The target is a head decoration protein from Micrococcales, or possibly one domain of it. The site consists mostly of loops, together with a short helix, and the binder is an antibody Fv with a heavy chain (HC) and a light chain (LC). Nothing here is measured: every structure and outcome is a computed prediction.

Target sequence: MGIAVHKTEYQGASDPSWLGTAHGTDAAGSATLDVAKFTAATQFPLGFVRGGTPVAKITATGLYGPYTPADTTTGLGTLAGFVLWDVPVATGATREPFALYDHGKVVTARLPIAVDADGRAAVATRIQFV

Starting design: VH: EVQLVESGGGLVQPGGSLRLSCAASGFTFSDSLMHWVRQAPGKGLEWVAYIYPYTGYTYYADSVKGRFTISADTSKNTAYLQMNSLRAEDTAVYYCARNPDPIPDSYYPDFYFAYWGQGTLVTVSS VL: DIQMTQSPSSLSASVGDRVTITCRASQSVDRWLAWYQQKPGKAPKLLIYSATSLQSGVPSRFSGSRSGTDFTLTISSLQPEDFATYYCQQSHSFPLTFGQGTKVEIK

This is the structural model for those sequences.
């Protein structure tokens, strides 16, 4: 079980409204976030990385960081997929396991962070954006 | 009406400890981010730490990390700042502050301080 | 850490004057900048958030603007109650950081 779901003034943890289908949730692979590549103030200020967060694979380490369209050097500029479930971030942790959503359907308007046309194109053979 | 009331300030020797309290009312405490911000005499403002009481997530400024602990008791609507290994440079008025009310359907909080307490003075001196 | 540099450090002005205070971020903070007013012995009071948005209950003579990493607080016609110290604060990245302050004094 991931982070406990609660109702809050912010959209809640494990909100699946960005998922367009159950397809790909059963096939989601385990992967590891490089938490040091995330910015706490903008990306996990409540203590978790939200489901639906776009991620990219860091070429040098194979770990996953935040999709960063302007990055041309580390691999973070090429969308790989999405965090499937909210990922709790322990105080001081540099790595956290997560479920990678890299095949399926995504409701674009419900994403917590918008993905640009280049990002959508990078995964278009495996993720349908609706 | 949002109210934040600090207490627990006082005179303490270097190396000592002190616990500040911020009693809160007029809002849903567990779903608000609570901060400590300090101001040394005649100086500017310095952010210290915050807590999100619902998850217990905390973040600290480097200047206090390892010495200060922010915590919350949702049953008492109170945030705390436990200050250990105090130094002369920790002398300041300590304010508790709160983020603004969240916008409906927002995913993330805004980090500006819409609400402030009156402050409590901590003096660290021999 | 993102440093916020305010200018001037202090200024003297008369009631009715137009006053501008500048805050420069050491790197991009997008629009995530706030302005506060602080009177001696009092907690800061929020004036402007998101660079340009006026907080509820704040007089319309206060305004904020942004050009890149340069931010400006303007008081269009200074009133007696506006003599105070003003701080900017960025909220793009932790640690949250404030400018060093600008003291506005009566001439």
């Amino acid at each position: 079980m991931g982070i406990a779901v609660h109702k809050t003034e912010y959209q809640g943890a494990s909100d699946p409204s960005w998922l367009g289908t159950a397809h790909g949730t059963d096939a989601a692979g385990s992967a590891t976030l490089d938490v040091a590549k995330f910015t706490a103030a903008t990306q996990f200020p409540l203590g978790f990385v939200r489901g639906g967060t776009p991620v990219a694979k860091i070429t040098a380490t194979g770990l996953y960081g935040p999709y960063t369209p302007a990055d041309t050097t580390t691999g973070l500029g090429t969308l790989a997929g999405f965090v499937l479930w909210d990922v709790p971030v322990a105080t001081g942790a540099t790595r956290e396991p997560f479920a990678l959503y890299d095949h399926g359907k995504v409701v674009t308007a419900r994403l917590p962070i918008a993905v640009d046309a280049d990002g959508r194109a990078a995964v278009a053979t495996r993720i349908q954006f609706v | 009406e949002v109210q934040l009331v600090e207490s627990g300030g006082g005179l303490v020797q270097p190396g000592g400890s002190l616990r500040l309290s911020c009693a809160a009312s007029g809002f849903t405490f567990s779903d608000s981010l609570m901060h400590w911000v300090r101001q040394a005499p005649g100086k500017g403002l310095e952010w210290v730490a915050y807590i999100y009481p619902y998850t217990g997530y905390t973040y600290y400024a480097d200047s206090v990390k390892g010495r200060f602990t922010i915590s919350a008791d949702t049953s008492k609507n109170t945030a705390y700042l436990q200050m250990n290994s105090l130094r002369a440079e920790d002398t300041a008025v300590y304010y508790c502050a709160r983020n603004p009310d969240p916008i409906p359907d927002s995913y993330y909080p805004d980090f500006y301080f819409a609400y402030w307490g009156q402050g409590t003075l901590v003096t660290v001196s021999s | 850490d993102i440093q916020m540099t305010q200018s001037p450090s202090s200024l003297s002005a008369s009631v009715g004057d137009r006053v501008t205070i500048t805050c420069r971020a050491s790197q991009s903070v997008d629009r995530w900048l706030a302005w506060y007013q602080q009177k001696p012995g009092k907690a800061p009071k929020l004036l402007i958030y998101s660079a340009t948005s006026l907080q509820s209950g704040v007089p319309s003579r206060f305004s904020g603007s942004r050009s890149g990493t340069d931010f400006t607080l303007t008081i269009s016609s200074l009133q007696p109650e506006d003599f105070a110290t003003y701080y900017c604060q960025q909220s793009h990245s932790f640690p949250l950081t404030f400018g060093q302050g600008t003291k506005v004094e009566i001439k």

Residues are numbered sequentially along each chain, not by an antibody scheme. At the start, CDR-H1 and CDR-H3 meet the target stretch T8 to Q11, all three HC CDRs gather around the target loop F44 to R50, and CDR-L3 rests on the helix at target A40 and A41. Each round mutates the incumbent, the best design so far.

## Round 1

Does HC Y54->M/Y59->H hurt binding?

Prediction: No, binding is essentially unchanged, and the incumbent stays. In CDR-H2, Y54 grazes target V5 and H6, whereas methionine grazes Q11. HC Y59 rests against target A40, which histidine only brushes. Neither tyrosine appears essential here.

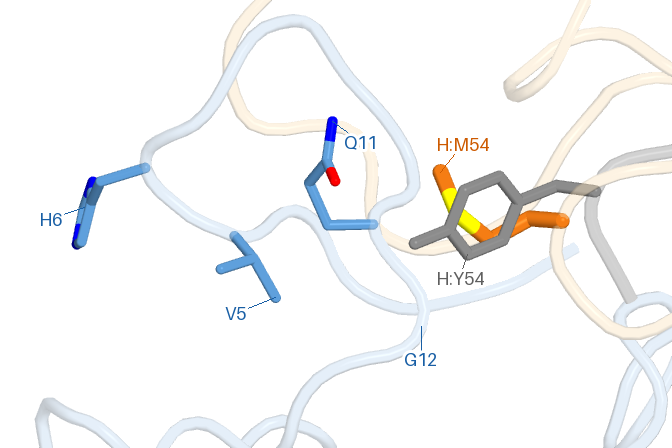
HC Y54->M near target V5, H6 and Q11, with the old side chain gray, the new one orange and target residues blue. Here and below, any dashes link polar atoms that lie close in one sampled model; a bond that most other predictions lack is treated as absent in the text.

## Round 2

Does the HC S106->F variant retain less affinity than the incumbent?

Prediction: Yes, it retains less. This CDR-H3 serine shares a backbone-to-backbone hydrogen bond with target Q11, and the variant cannot be placed reliably. That bond needs no particular side chain, so the bulky ring may instead disturb the loop's fit.

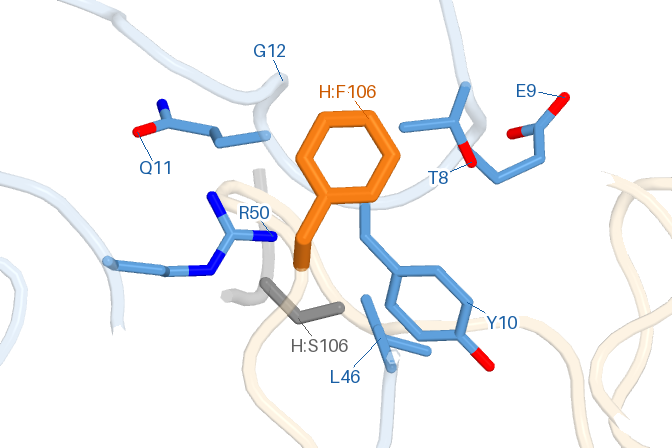
HC S106->F, overlaid on the incumbent's pose, near target Y10, Q11 and R50.

## Round 3

After HC P102->V/LC F94->D, does the antibody bind more or less avidly?

Prediction: Far less avidly, it seems. The CDR-H3 proline lies against target E9 and Y10, and the CDR-L3 phenylalanine covers target A40 and A41. The variant has no dependable pose. A loosened loop or a charge beside two nonpolar alanines could be responsible.

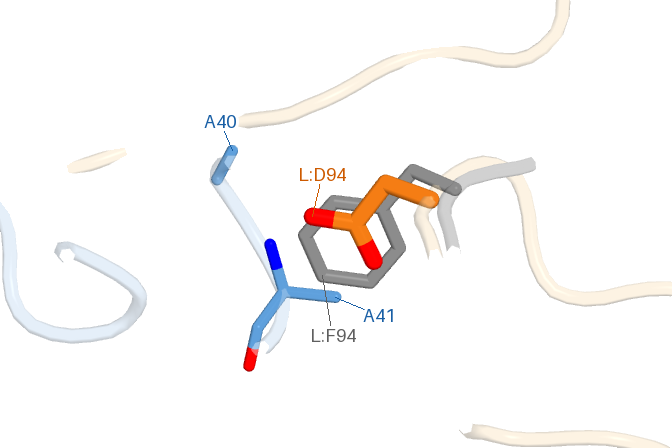
LC F94->D, overlaid on the incumbent's pose, beside target A40 and A41.

## Round 4

Is the HC Y54->V/Y107->A variant a stronger binder than the incumbent?

Prediction: No, weaker. HC Y54 only skims the target, but Y107 in CDR-H3 presses against target Q11, R50 and P112, and its backbone hydrogen-bonds to R50. The variant's placement is uncertain. Losing that well-engaged ring is a plausible cause, though neither mutation is tested alone.

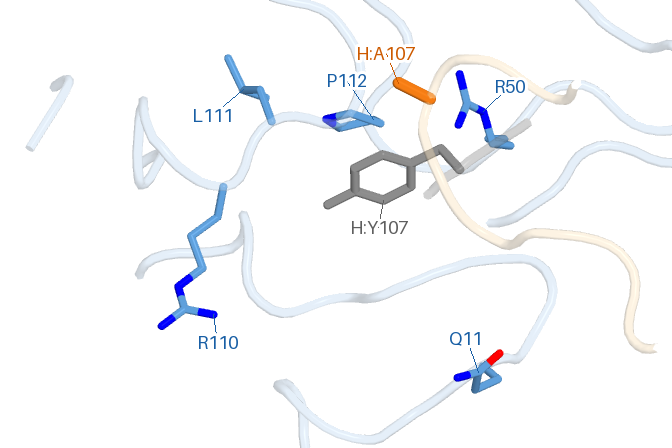
HC Y107->A near target Q11, R50 and P112.

## Round 5

What is the verdict on HC Y107->H/LC S93->I?

Prediction: Strongly detrimental. Histidine offers a smaller ring where tyrosine meets target Q11, R50 and P112, while isoleucine adds bulk where the CDR-L3 serine just reaches target A41. No trustworthy complex emerges, and either change could be responsible.

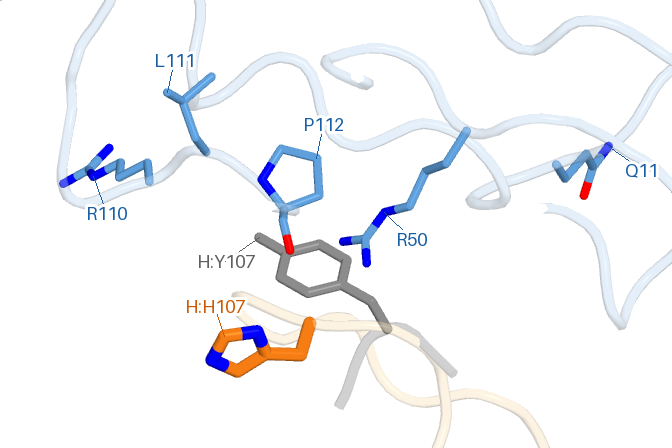
HC Y107->H near target Q11, R50 and P112.

## Round 6

Does HC L33->Y hurt binding?

Prediction: Yes, it hurts binding badly. The CDR-H1 leucine nestles against target Y10 and L46, and with tyrosine there the binding mode is unresolved. The space probably cannot accommodate a long, rigid aromatic side chain.

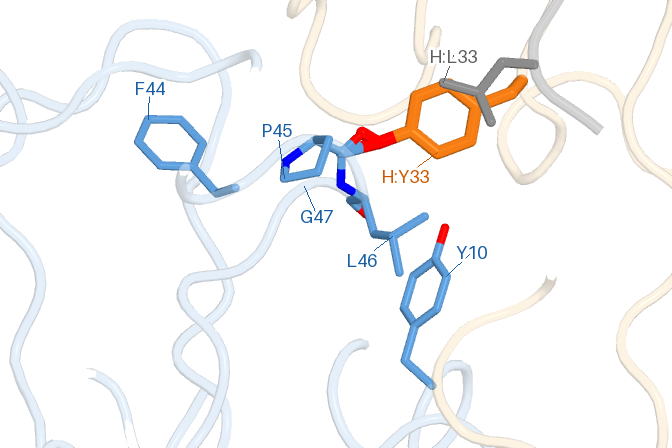
HC L33->Y near target Y10, P45 and L46.

## Round 7

Does the HC T58->A variant retain less affinity than the incumbent?

Prediction: No, it retains about the same. The CDR-H2 threonine lightly touches target T91. With alanine, the backbone hydrogen-bonds to T91, and HC Y57 also leans on it. These extra contacts bring no evident gain, and the mutation is not kept.

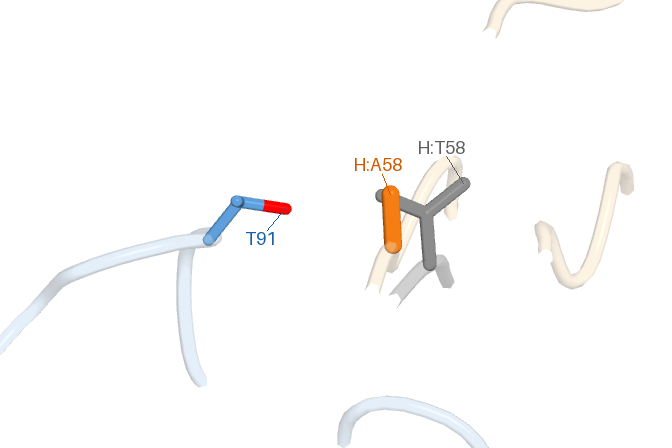
HC T58->A beside target T91.

## Round 8

After HC D110->E/F111->L, does the antibody bind more or less avidly?

Prediction: Far more avidly, it seems, and this variant becomes the incumbent. Neither acidic residue at CDR-H3 position 110 makes steady contact with the target. Next door, phenylalanine meets target P45, whereas leucine reaches both A41 and P45. The pose shifts, and HC Y50 now packs against target P45 too.

The smaller, more flexible leucine may let the antibody settle better against the helix and loop. Glutamate could also help indirectly, so the credit belongs to the pair.

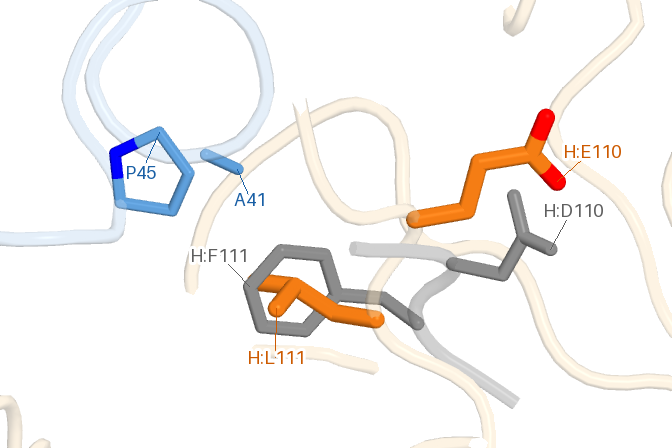
HC D110->E/F111->L with target A41 and P45.

## Round 9

Is the HC P109->L/LC F94->N variant a stronger binder than the incumbent?

Prediction: No, much weaker. The CDR-H3 proline fits against target Y10, P45 and L46, while LC F94 covers target A40 and A41. The new contacts cannot be assigned with confidence. Leucine gives up proline's rigidity and asparagine gives up a nonpolar face, and either loss may matter.

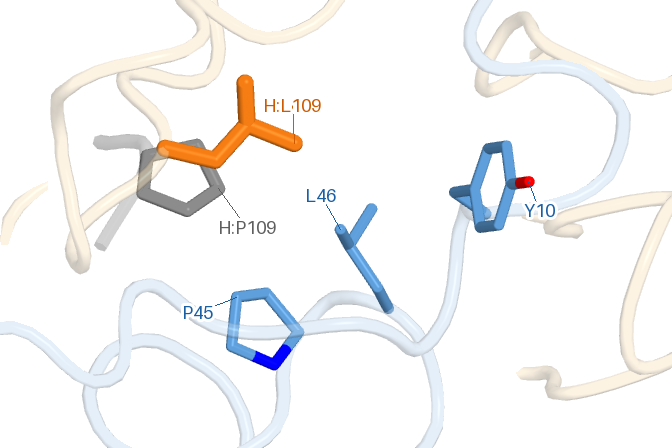
HC P109->L near target Y10, P45 and L46.

## Round 10

What is the verdict on HC T55->S/Y57->H?

Prediction: Strongly detrimental. In CDR-H2, T55 hydrogen-bonds to the backbone of target L46 and rests on F48, while serine merely brushes L46. Histidine keeps the tyrosine's contacts with target L46 and G47 but loses F44 and P45. HC Y50 also stops packing against target P45. The hold on this loop seems to loosen at several points, with neither mutation's share isolated.

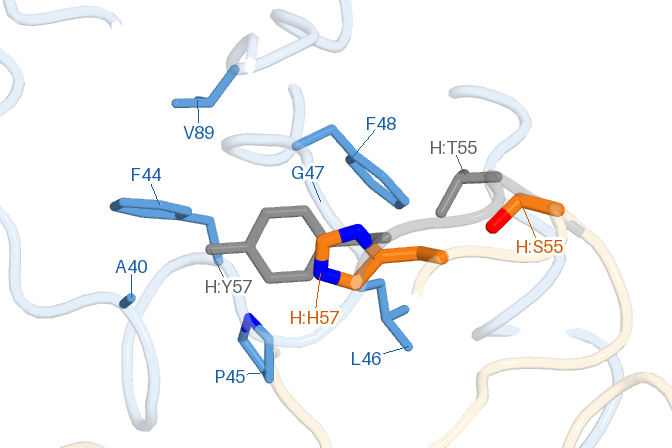
HC T55->S/Y57->H along target F44 to F48.

## Round 11

Does HC Y108->Q hurt binding?

Prediction: No, it helps, and the mutation joins the incumbent. The CDR-H3 tyrosine lies against target R50 and hydrogen-bonds to T53. Glutamine contacts target T42, Q43, P45 and R50, and hydrogen-bonds to the backbone of Q43 and F48. HC Y107 takes over the bond to target T53. A slim amide that can both donate and accept hydrogen bonds probably suits this exposed backbone better than a ring does.

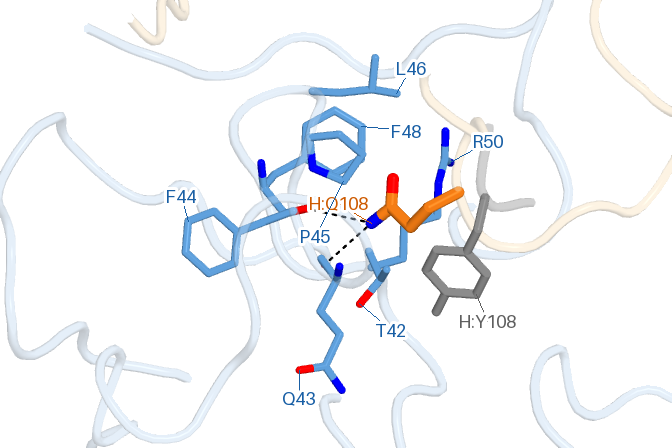
HC Y108->Q among target T42, Q43, P45, F48 and R50.

## Round 12

Does the HC L33->P/Y57->V variant retain less affinity than the incumbent?

Prediction: No, it holds more, and both mutations are carried forward. Leucine sits against target L46, which proline only skims. Valine keeps target L46 and G47 but gives up the tyrosine's F44 and P45, while HC Y59 regains contact with target A40.

These mostly reduced contacts do not explain the gain. They do suggest that losing the reach of HC Y57 is not enough to account for round 10.

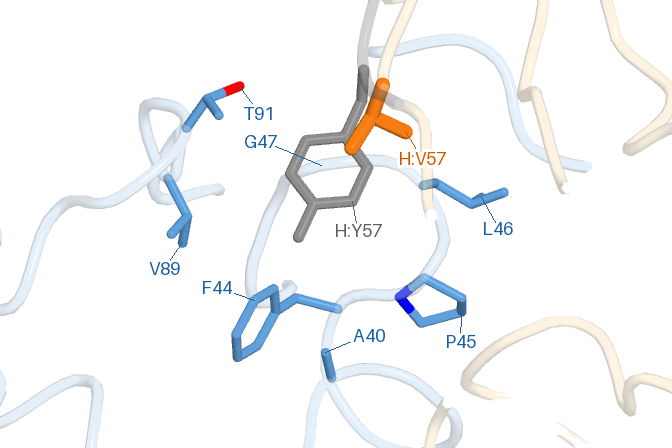
HC Y57->V near target F44, P45, L46 and G47.

## Round 13

After LC F94->L, does the antibody bind more or less avidly?

Prediction: Far less avidly, it seems. Phenylalanine covers target A40 and A41, and the leucine variant finds no convincing arrangement. This single mutation suggests that nonpolar character is insufficient, and that the small alanines favor a broad, flat ring.

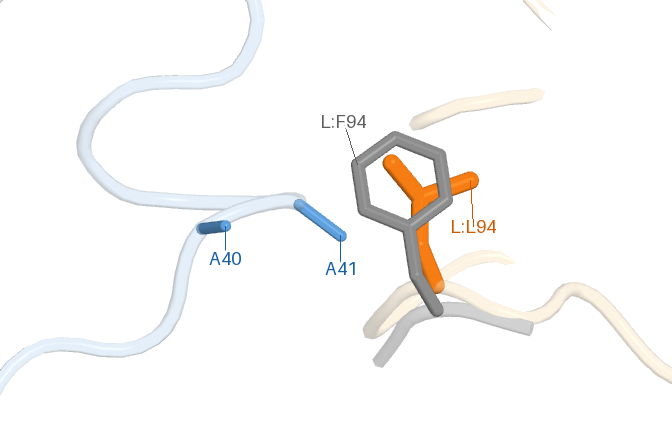
LC F94->L, overlaid on the incumbent's pose, beside target A40 and A41.

## Round 14

Is the HC L111->K variant a stronger binder than the incumbent?

Prediction: No, much weaker. Leucine rests against target A41, and lysine leaves the complex poorly defined. Burying a charge against this nonpolar patch is probably costly.

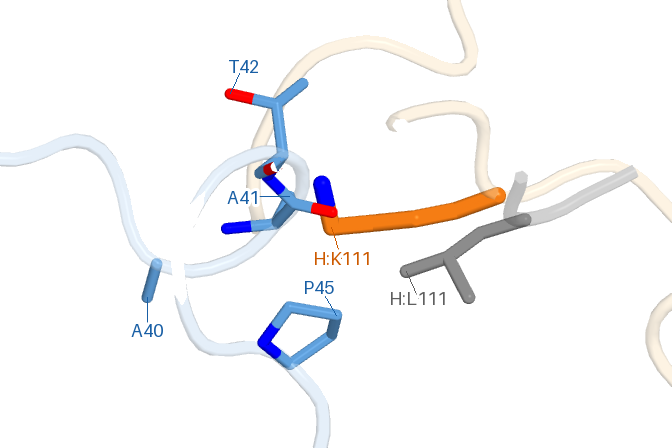
HC L111->K, overlaid on the incumbent's pose, near target A41, T42 and P45.

## Round 15

What is the verdict on HC S106->E?

Prediction: Neutral, so serine stays. Both residues hydrogen-bond to target R50 through their backbone. HC Q108 picks up contact with target T42, while HC D31 loses its packing and hydrogen bond with target Y10. A backbone contact may explain why glutamate is tolerated, although phenylalanine shows that the tolerance has limits.

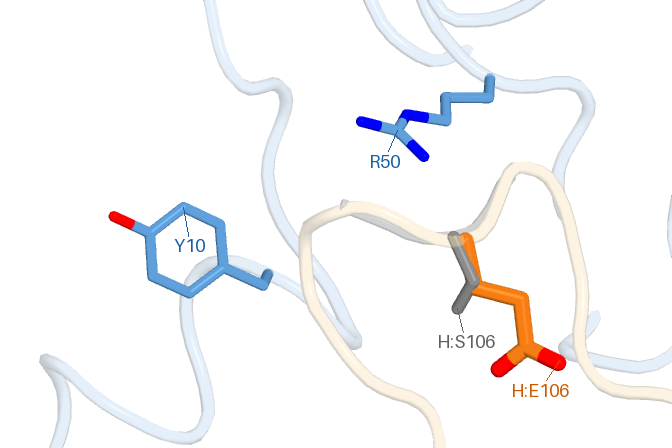
HC S106->E near target Y10 and R50.

## Round 16

Does HC Y54->R/LC F94->Y hurt binding?

Prediction: Yes, severely. In this incumbent, HC Y54 leans on target Q11, and LC F94 still covers target A40 and A41. The variant yields no reliable structure. The added hydroxyl may fit poorly against the helix, but the charged arginine could equally be at fault.

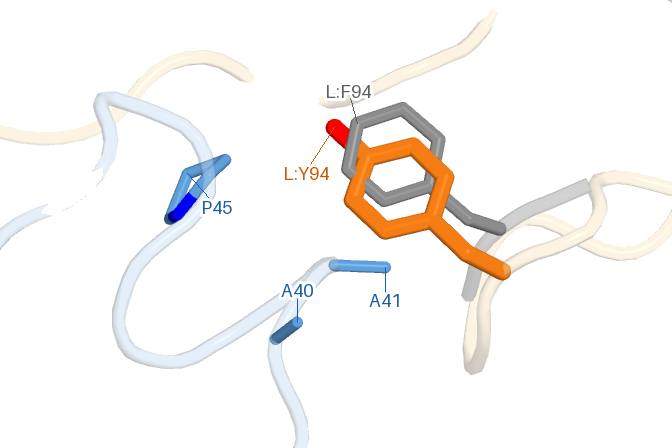
LC F94->Y near target A40, A41 and P45.

## Round 17

Does the HC Y107->D variant retain less affinity than the incumbent?

Prediction: Yes, far less. Tyrosine lies against target R50, P112 and I113, hydrogen-bonds to T53, and bonds to R50 through its own backbone. With aspartate the antibody adopts a different pose, in which the new residue only grazes target T61, G62 and L63. A short acid apparently cannot replace the ring's packing, even with an arginine nearby.

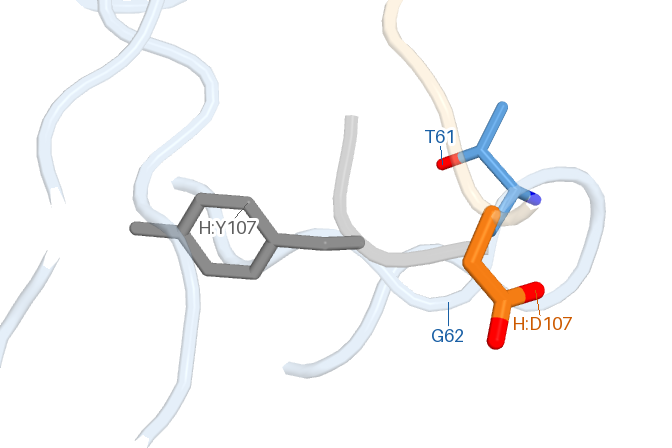
HC Y107->D near target T61 and G62, with the incumbent overlaid on the new pose.

## The final design

The best design is the round 12 variant, which carries HC L33->P/Y57->V/Y108->Q/D110->E/F111->L and an unchanged LC. It is predicted to bind far better than the start, and its interface is modelled with confidence.

Final sequence: VH: EVQLVESGGGLVQPGGSLRLSCAASGFTFSDSPMHWVRQAPGKGLEWVAYIYPYTGVTYYADSVKGRFTISADTSKNTAYLQMNSLRAEDTAVYYCARNPDPIPDSYQPELYFAYWGQGTLVTVSS VL: DIQMTQSPSSLSASVGDRVTITCRASQSVDRWLAWYQQKPGKAPKLLIYSATSLQSGVPSRFSGSRSGTDFTLTISSLQPEDFATYYCQQSHSFPLTFGQGTKVEIK

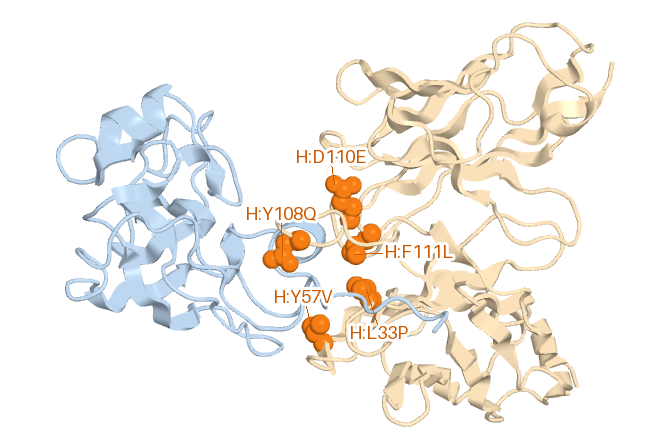
The final complex, with the target pale blue, the binder pale orange and side chains that differ from the start as orange spheres.

The predictions favor a binder that surrounds the target loop F44 to R50 and hydrogen-bonds to its backbone, as HC Y50, T55 and Q108 do. Glutamine at HC 108 is the one improvement traced to a single mutation. Beside it, they favor tyrosine at HC 107, against target R50, P112 and I113. The prolines at HC 102 and 109 both meet target Y10 and seem worth keeping, though each is changed only alongside LC F94.

On the helix, the predictions favor nonpolar cover: phenylalanine at LC 94 and leucine at HC 111, the latter introduced together with HC E110. Near target L46, they favor the compact pair HC P33 and V57.

The changes to avoid are a large ring at HC 33 or 106, lysine at HC 111, the HC T55->S/Y57->H pair, and replacement of HC Y107 or LC F94, since every variant altering either is predicted to bind worse.